# Designing a minibinder against a Xanthocytophaga STAS/SEC14 protein

The target was a STAS/SEC14 domain-containing protein from Xanthocytophaga, possibly a single domain of it. Its site lay toward the N-terminus, where strands and loops adjoin a helical surface of mixed hydrophobic and charged residues.

Target sequence: MVLITKDDQTAITQIEFGKNITVLDTEGYLSVSQMLIDKRQPFGLLFHYTEQYLKHDRLALQIQDGWFKTHALPAHVNCFGLAVVAETIENLGYAKHFQQKLIKKFLGCQTTFFKTVTEAENWLMLQKQTLSA

Starting binder, 81 residues: DRDFDDDVRELARFLRELARRHRFRLTDAFALRTDGIVIVEIRSDDGRLRIVFRRNPNGGRATLFYVYTDDNYAERFRRRR

All structures and binding outcomes here were predicted, with no affinity measurements behind them. A script made each variant by changing binder residues in the baseline, the best design up to that point.

## Asp7 to Ile, Thr69 to Gln

Asp7 sat in the binder's first helix and Thr69 in a loop. Their contacts were unknown because the starting design could not be placed reliably on the target. According to the structural model, these changes decreased binding. The variant's placement was also uncertain, leaving no structural explanation, and it was dropped.

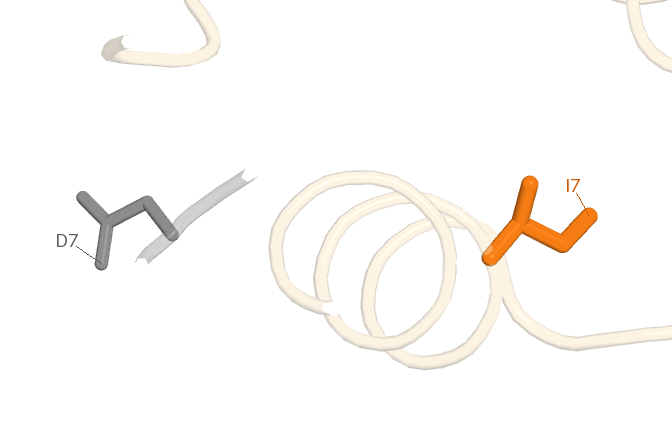
Asp7 to Ile, with the old binder laid onto the new pose, the old side chain gray and the new orange; target residues, blue in close-ups, are too distant to appear. The close-ups each come from a single predicted structure, whose polar contacts are dashed; the text follows the consensus of the predictions, so the two can differ.

## Asp7 to Asn, Glu10 to Arg

Two first-helix acids with no known partners became a neutral and a positive residue. This made predicted binding weaker. Again no dependable pose emerged to explain why, and the starting design remained the baseline.

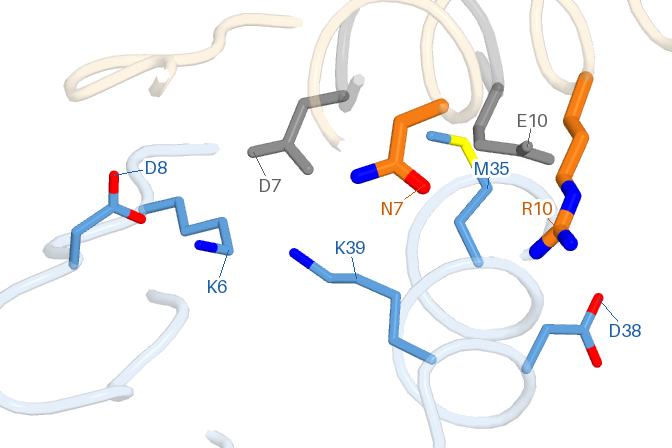
Asp7 to Asn and Glu10 to Arg, with target Lys6, Asp8, Met35, Asp38 and Lys39.

## Phe14 to Arg, Leu18 to Ile, Tyr68 to Ser

Phe14 and Leu18 lay in the first helix and Tyr68 in the fourth strand, all without assignable contacts. I'd call this combination a big winner for predicted binding, and it became the baseline.

The binder now had a defined pose. Arg14 formed a salt bridge with target Asp38 and lay against Ser31 and Met35, Ile18 rested on target Glu27, and Ser68 hydrogen-bonded to target Asp25. Arginine plausibly suited this surface because its long stem can cover methionine while its tip reaches an acid, though no change was tested alone.

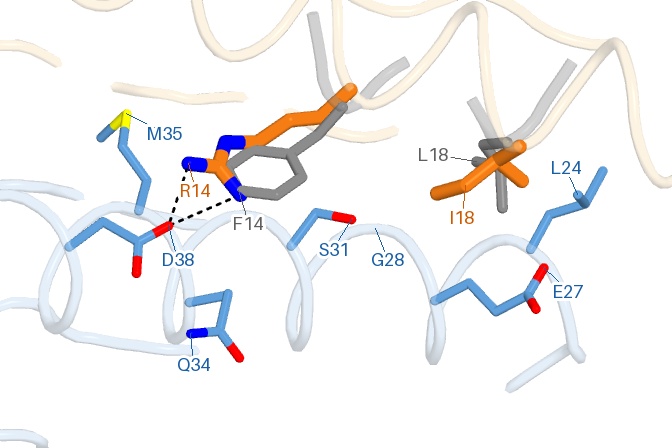
Phe14 to Arg and Leu18 to Ile, with target residues including Glu27, Ser31, Met35 and Asp38.

## Asp7 to Arg, Leu64 to Thr, Tyr66 to Leu

Asp7 formed salt bridges with target Lys6 and Lys39, touched Met35 and sat near Asp8. In the fourth strand, Leu64 and Tyr66 made backbone hydrogen bonds to target Ile4 and Val2, respectively, and Tyr66 also contacted target Leu24, Asp25 and Gly28.

In silico, the changes sharply lowered expected affinity, and they were discarded. The pose became unreliable. A positive charge beside two lysines was one plausible cause.

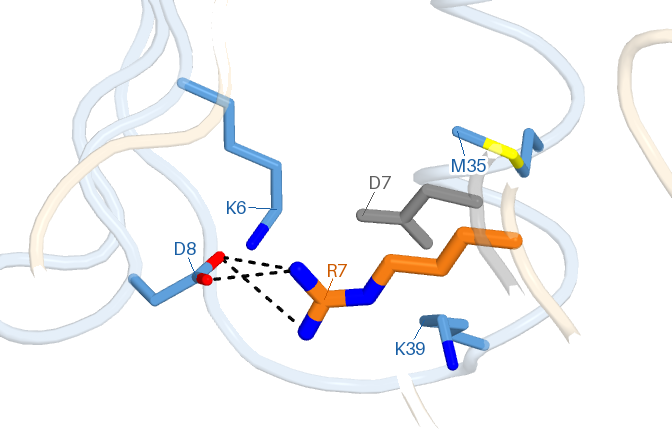
Asp7 to Arg, with target Lys6, Asp8, Met35 and Lys39.

## Phe65 to Ile, Tyr66 to Leu

Phe65 rested on target Leu3, while Tyr66 spanned target Val2 and the helix around Leu24. The binder bearing both changes was predicted to engage the target more tightly than the baseline, and replaced it.

Ile65 lay against target Ile4 and took over Leu64's backbone bond to it, while Leu66 covered target Met1 and Leu3. Binder Arg61, Thr63 and Val67 paired with the backbones of target Asp8, Lys6 and Val2, and binder Leu49 reached target Leu24. The strand had apparently slipped by one residue into a better register, perhaps helped by isoleucine's preference for strands.

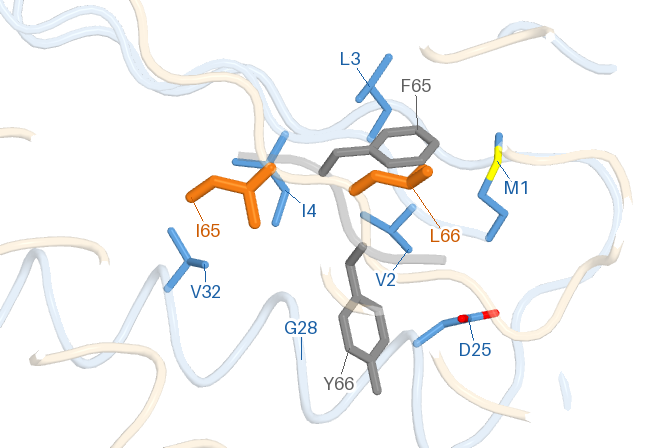
Phe65 to Ile and Tyr66 to Leu, with target residues including Met1, Val2, Leu3 and Ile4.

## Phe24 to Gly, Leu64 to Thr

Binder Phe24, in a loop, leaned on target Leu24, and Leu64 touched target Thr5. According to the structural model, the pair greatly decreased binding, so the baseline stood.

Gly24 had no lasting contact, and Thr64 touched target Leu3 instead. Removing the ring may have uncovered a hydrophobic patch and loosened the loop, although this variant did not separate the two changes.

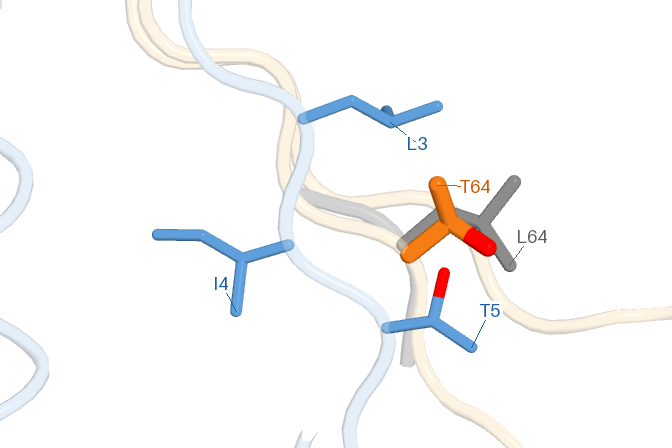
Leu64 to Thr, with target Leu3, Ile4 and Thr5.

## Leu66 to Trp, Val67 to His

Leu66 covered target Met1 and Leu3, while Val67 paired with target Val2 and fitted against Asp25 and Gly28. Replacing both made modelled binding much weaker, and neither change was kept.

Trp66 contacted target Val2, His67 only grazed the surface, and binder Arg61 lost its hold on target Asp8 and Gln9. The larger rings probably disturbed the strand pairing.

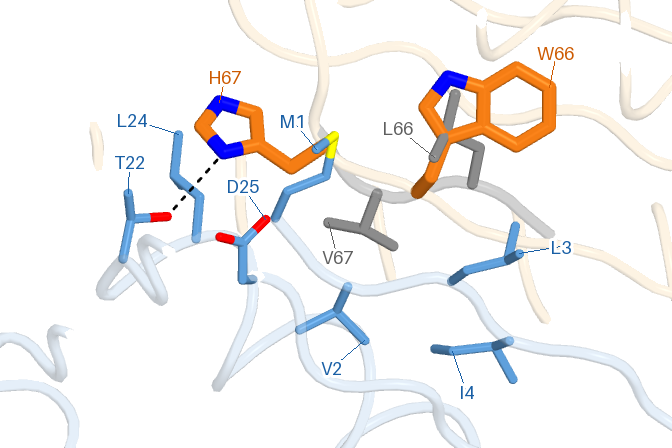
Leu66 to Trp and Val67 to His, with target residues including Met1, Val2, Leu3 and Asp25.

## Thr63 to Ile, Val67 to Arg

Thr63 and Val67 tied the fourth strand to the backbones of target Lys6 and Val2. I'd call these changes a heavy loser for predicted binding, and they were dropped.

The pose shifted, leaving Ile63 brushing target Thr5, Arg67 without a stable partner, and binder Arg61 detached from target Asp8. Arginine was probably too long and polar for the space valine had filled.

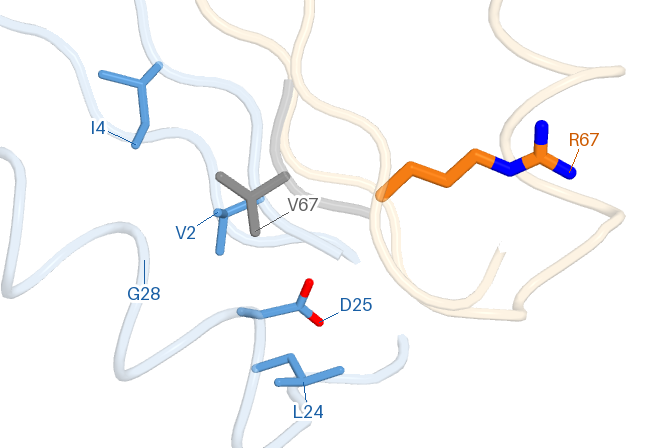
Val67 to Arg, with target Val2, Ile4, Leu24, Asp25 and Gly28.

## Asp7 to Arg, Thr63 to Ile

Both original residues held target Lys6, Asp7 through a salt bridge and Thr63 through the backbone. In silico, replacing them lowered expected affinity substantially, and the baseline stayed. No trustworthy pose remained, so repulsion from the target's lysines was only a possible explanation.

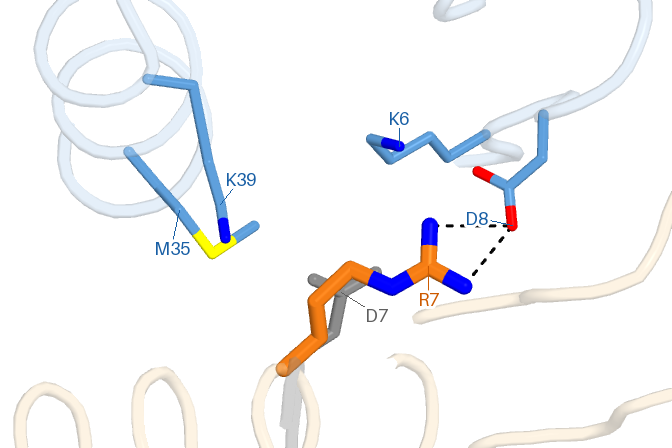
Asp7 to Arg, shown with target Lys6, Asp8, Met35 and Lys39.

## Leu49 to Ile, Leu66 to Met

Loop residue Leu49 touched target Leu24, and Leu66 touched target Met1 and Leu3. The binder bearing these changes was modelled as engaging less tightly than the baseline and was set aside.

Ile49 still reached target Leu24, but Met66 kept only target Met1. Leucine's branched end may have covered the two hydrophobic partners better than an unbranched chain.

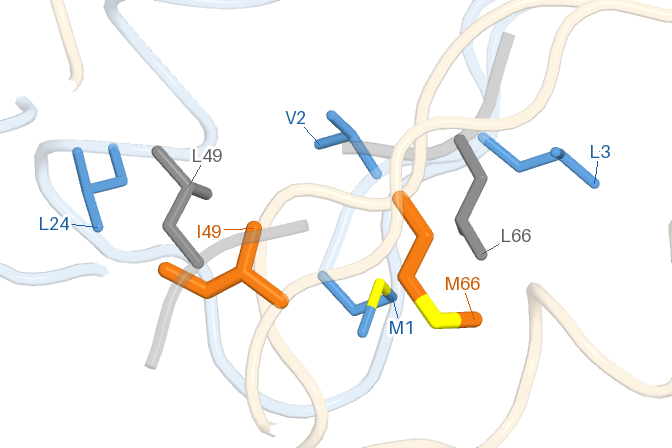
Leu49 to Ile and Leu66 to Met, with target Met1, Val2, Leu3 and Leu24.

## Arg21 to Lys, Leu49 to Val

Arg21, in the first helix, formed a salt bridge with target Glu27, while Leu49 met target Leu24. According to the structural model, the changes decreased binding, and they were not retained.

Lys21 and Val49 preserved both contacts, but binder His22 lost touch with target Leu24. The shorter side chains may have subtly loosened the surrounding packing.

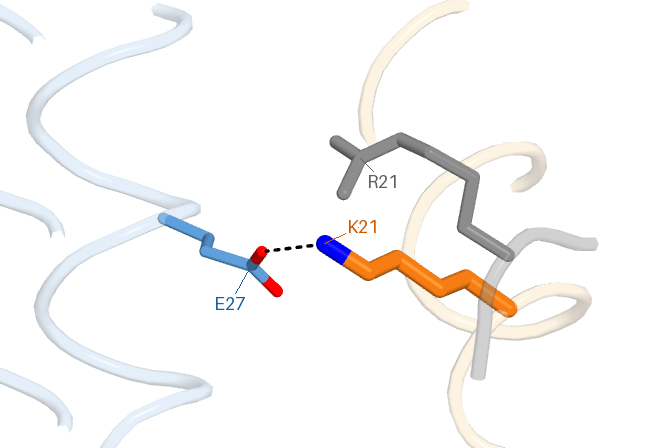
Arg21 to Lys, with target Glu27.

## Arg14 to Leu, Asp70 to Ile

Arg14 lay across target Met35 and paired with Asp38, whereas binder loop residue Asp70 had no regular partner. The changes made predicted binding far weaker and were rejected.

The binder moved, Leu14 touched target Ser31, and Ile70 remained unengaged. Binder Glu10 ended up near the like-charged target Asp38. Trading a salt bridge for repulsion probably contributed, though an effect of Ile70 could not be excluded.

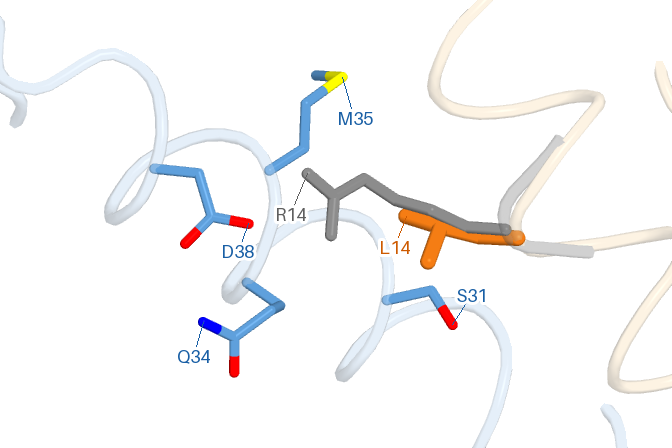
Arg14 to Leu, with target Ser31, Gln34, Met35 and Asp38.

## Asp7 to Arg, Ile37 to Leu, Thr63 to Ile

Asp7 bridged target Lys6 and Lys39, Thr63 paired with target Lys6, and Ile37 sat off the interface in the second strand. I'd call this set a major loser for computed binding, and the baseline held.

Ile63 kept the backbone bond, Leu37 stayed out of contact, and Arg7 formed a salt bridge with target Asp8. That gain apparently could not repay losing both lysine bridges and the one between binder Arg21 and target Glu27.

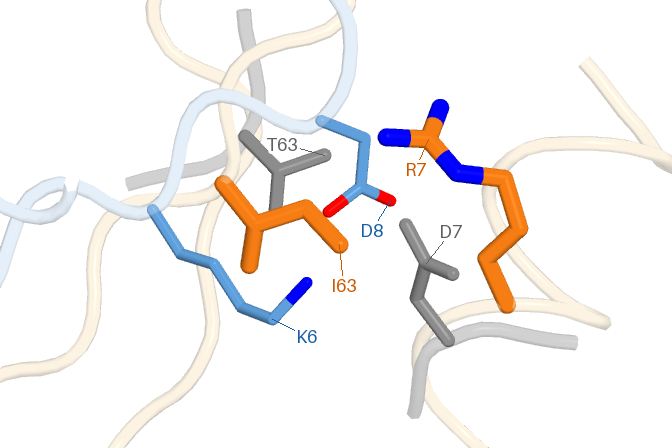
Asp7 to Arg and Thr63 to Ile, with target Lys6 and Asp8 and the old binder laid onto the new pose.

## Asp7 to Arg, Gly59 to Thr, Thr63 to Ile

Here the changes to the two partners of target Lys6 came with one at Gly59, a loop residue lacking persistent contacts. In silico, expected affinity fell steeply, and the variant was dropped. It could not be positioned with confidence, so charge reversal at position 7 remained a suspect without contacts to confirm it.

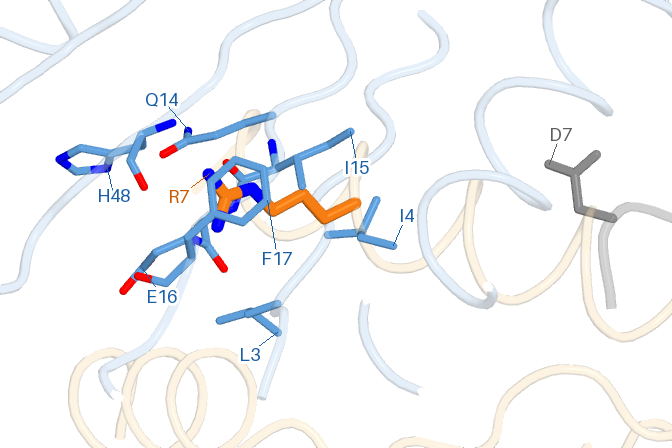
Asp7 to Arg, with the variant laid onto the earlier pose and target residues including Leu3, Ile4, Glu16 and Phe17.

## Arg33 to Pro, Val67 to Arg, Ala74 to Val

Val67 contacted target Val2, Asp25 and Gly28. Arg33, in the binder's first strand, and Ala74, in its second helix, had no stable target partners. The binder bearing all three changes was predicted to engage far less tightly than the baseline, which was kept.

The pose moved, Arg67 touched only target Met1, and Pro33 and Val74 stayed unengaged. Poor fit at position 67 again seemed likely, and proline may also have disrupted the binder's own sheet.

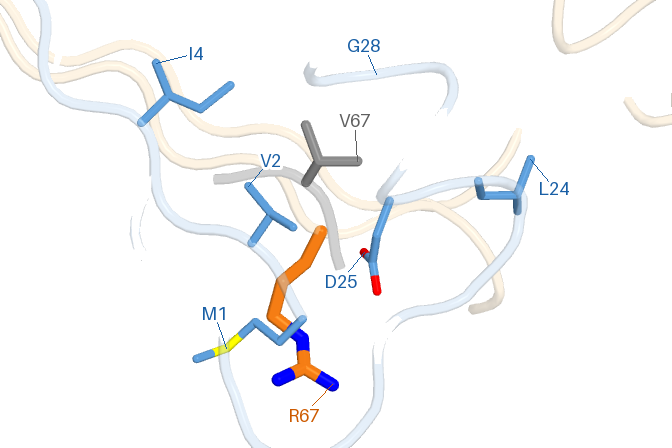
Val67 to Arg, with target Met1, Val2, Ile4, Leu24, Asp25 and Gly28.

## Asp7 to Ala, Val52 to Thr

Asp7 held target Lys6 and Lys39, while third-strand Val52 lay outside the interface. According to the structural model, these changes strongly decreased binding, and they were discarded.

Ala7 merely skimmed target Met35, and Thr52 found no partner. This suggested that losing the salt bridges was costly even without charge reversal, although the more polar Thr52 might have affected the fold.

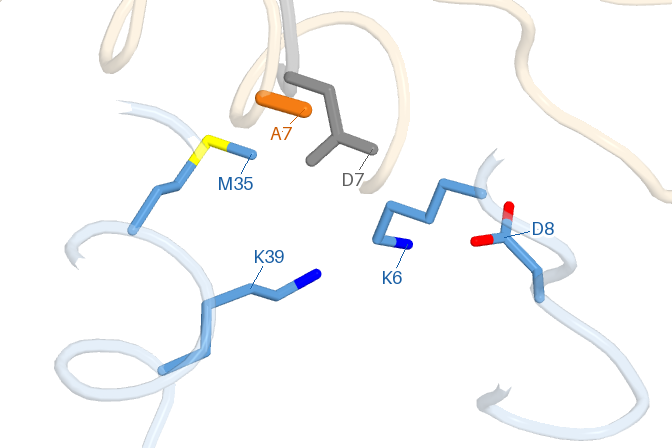
Asp7 to Ala, with target Lys6, Asp8, Met35 and Lys39.

## Leu11 to Met, Leu64 to Met

First-helix Leu11 nestled against target Val32 and Met35, and Leu64 against target Thr5. Two methionines made computed binding weaker and were not adopted.

Met11 added a contact with target Ser31, but Met64 made only glancing contacts, and binder Arg61 lost target Asp8 and Gln9. A looser strand may have outweighed the helix's extra reach.

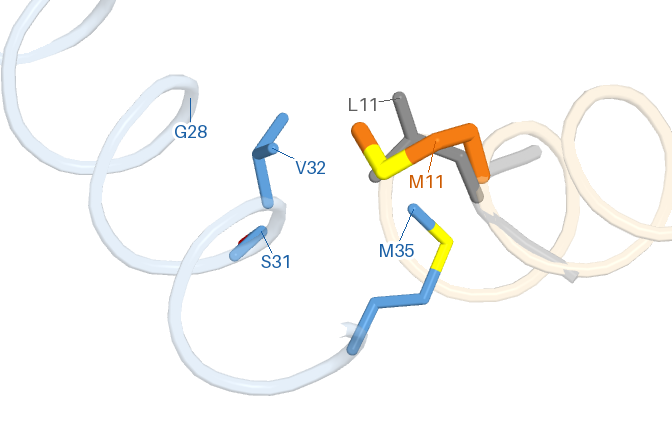
Leu11 to Met, with target Gly28, Ser31, Val32 and Met35.

## Arg25 to Asp, Leu64 to Thr

Binder Arg25 sat in a loop without a consistent partner, and Leu64 touched target Thr5. I'd call this pair a winner for predicted binding, and it became the baseline.

Thr64 settled against target Leu3, while binder Asp25 remained free of the target. Threonine favors strands, but the same change had fared badly alongside Phe24 to Gly. Its companion change therefore seemed to matter, and the contacts did not explain the gain.

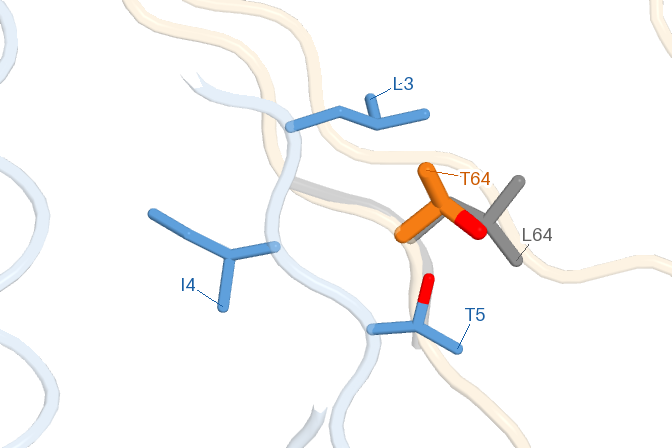
Leu64 to Thr, shown with target Leu3, Ile4 and Thr5.

## Leu15 to Glu, Arg80 to Asn

First-helix Leu15 covered target Gly28. Arg80, in the binder's tail, touched target Leu3 and formed a salt bridge with target Glu16. The binder bearing these changes was predicted to engage less tightly than the baseline and was dropped.

Glu15 scarcely reached target Gly28 and Ser31, and Asn80 lost both partners. Either a charge replacing hydrophobic packing or the missing salt bridge could have been responsible.

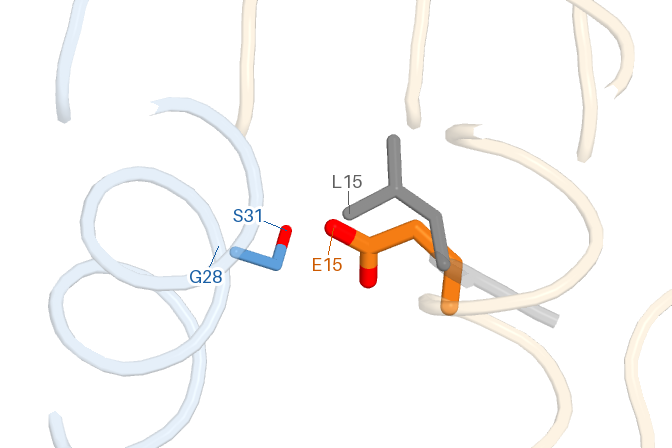
Leu15 to Glu, with target Gly28 and Ser31.

## The resulting design

The best design carried Phe14 to Arg, Leu18 to Ile, Arg25 to Asp, Leu64 to Thr, Phe65 to Ile, Tyr66 to Leu and Tyr68 to Ser. Its interface was confidently modelled, and its predicted binding far exceeded the starting design's.

Final sequence: DRDFDDDVRELARRLREIARRHRFDLTDAFALRTDGIVIVEIRSDDGRLRIVFRRNPNGGRATTILVSTDDNYAERFRRRR

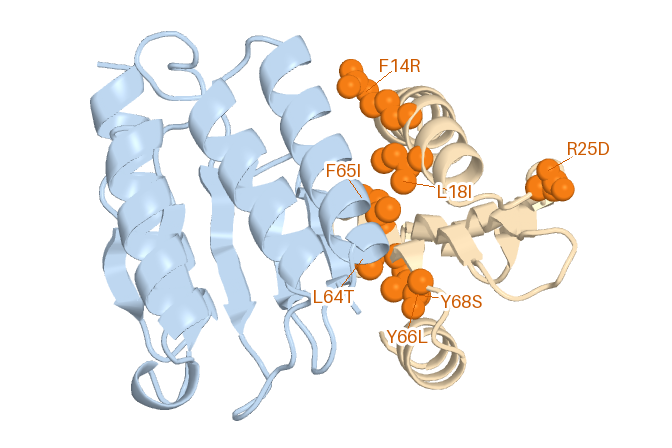
The final complex, with the target pale blue, the binder pale orange and side chains differing from the start as orange spheres.

## What this target wanted from a binder

The predictions favored a first helix with matched charges: an acid at Asp7 for target Lys6 and Lys39, Arg14 for target Asp38, and Arg21 for target Glu27. Between them, aliphatic Leu11, Leu15 and Ile18 covered the target helix, while binder His22 and Leu49 met target Leu24.

They also favored a fourth strand paired with the target's N-terminal strand, with backbone bonds from binder Arg61, Thr63 and Ile65 to target Asp8, Lys6 and Ile4. Compact, branched side chains suited positions 64 to 67, including Leu66 over target Met1 and Leu3. Farther along, binder Tyr73 and Phe77 covered those same residues, and Arg76 and Arg80 paired with target Glu16.

Because changes came in groups, the warnings for single positions were inferences. The predictions disfavored variants that removed the charges at binder positions 7 or 14, stripped the ring from Phe24, put an acid at 15, or placed histidine or arginine at 67.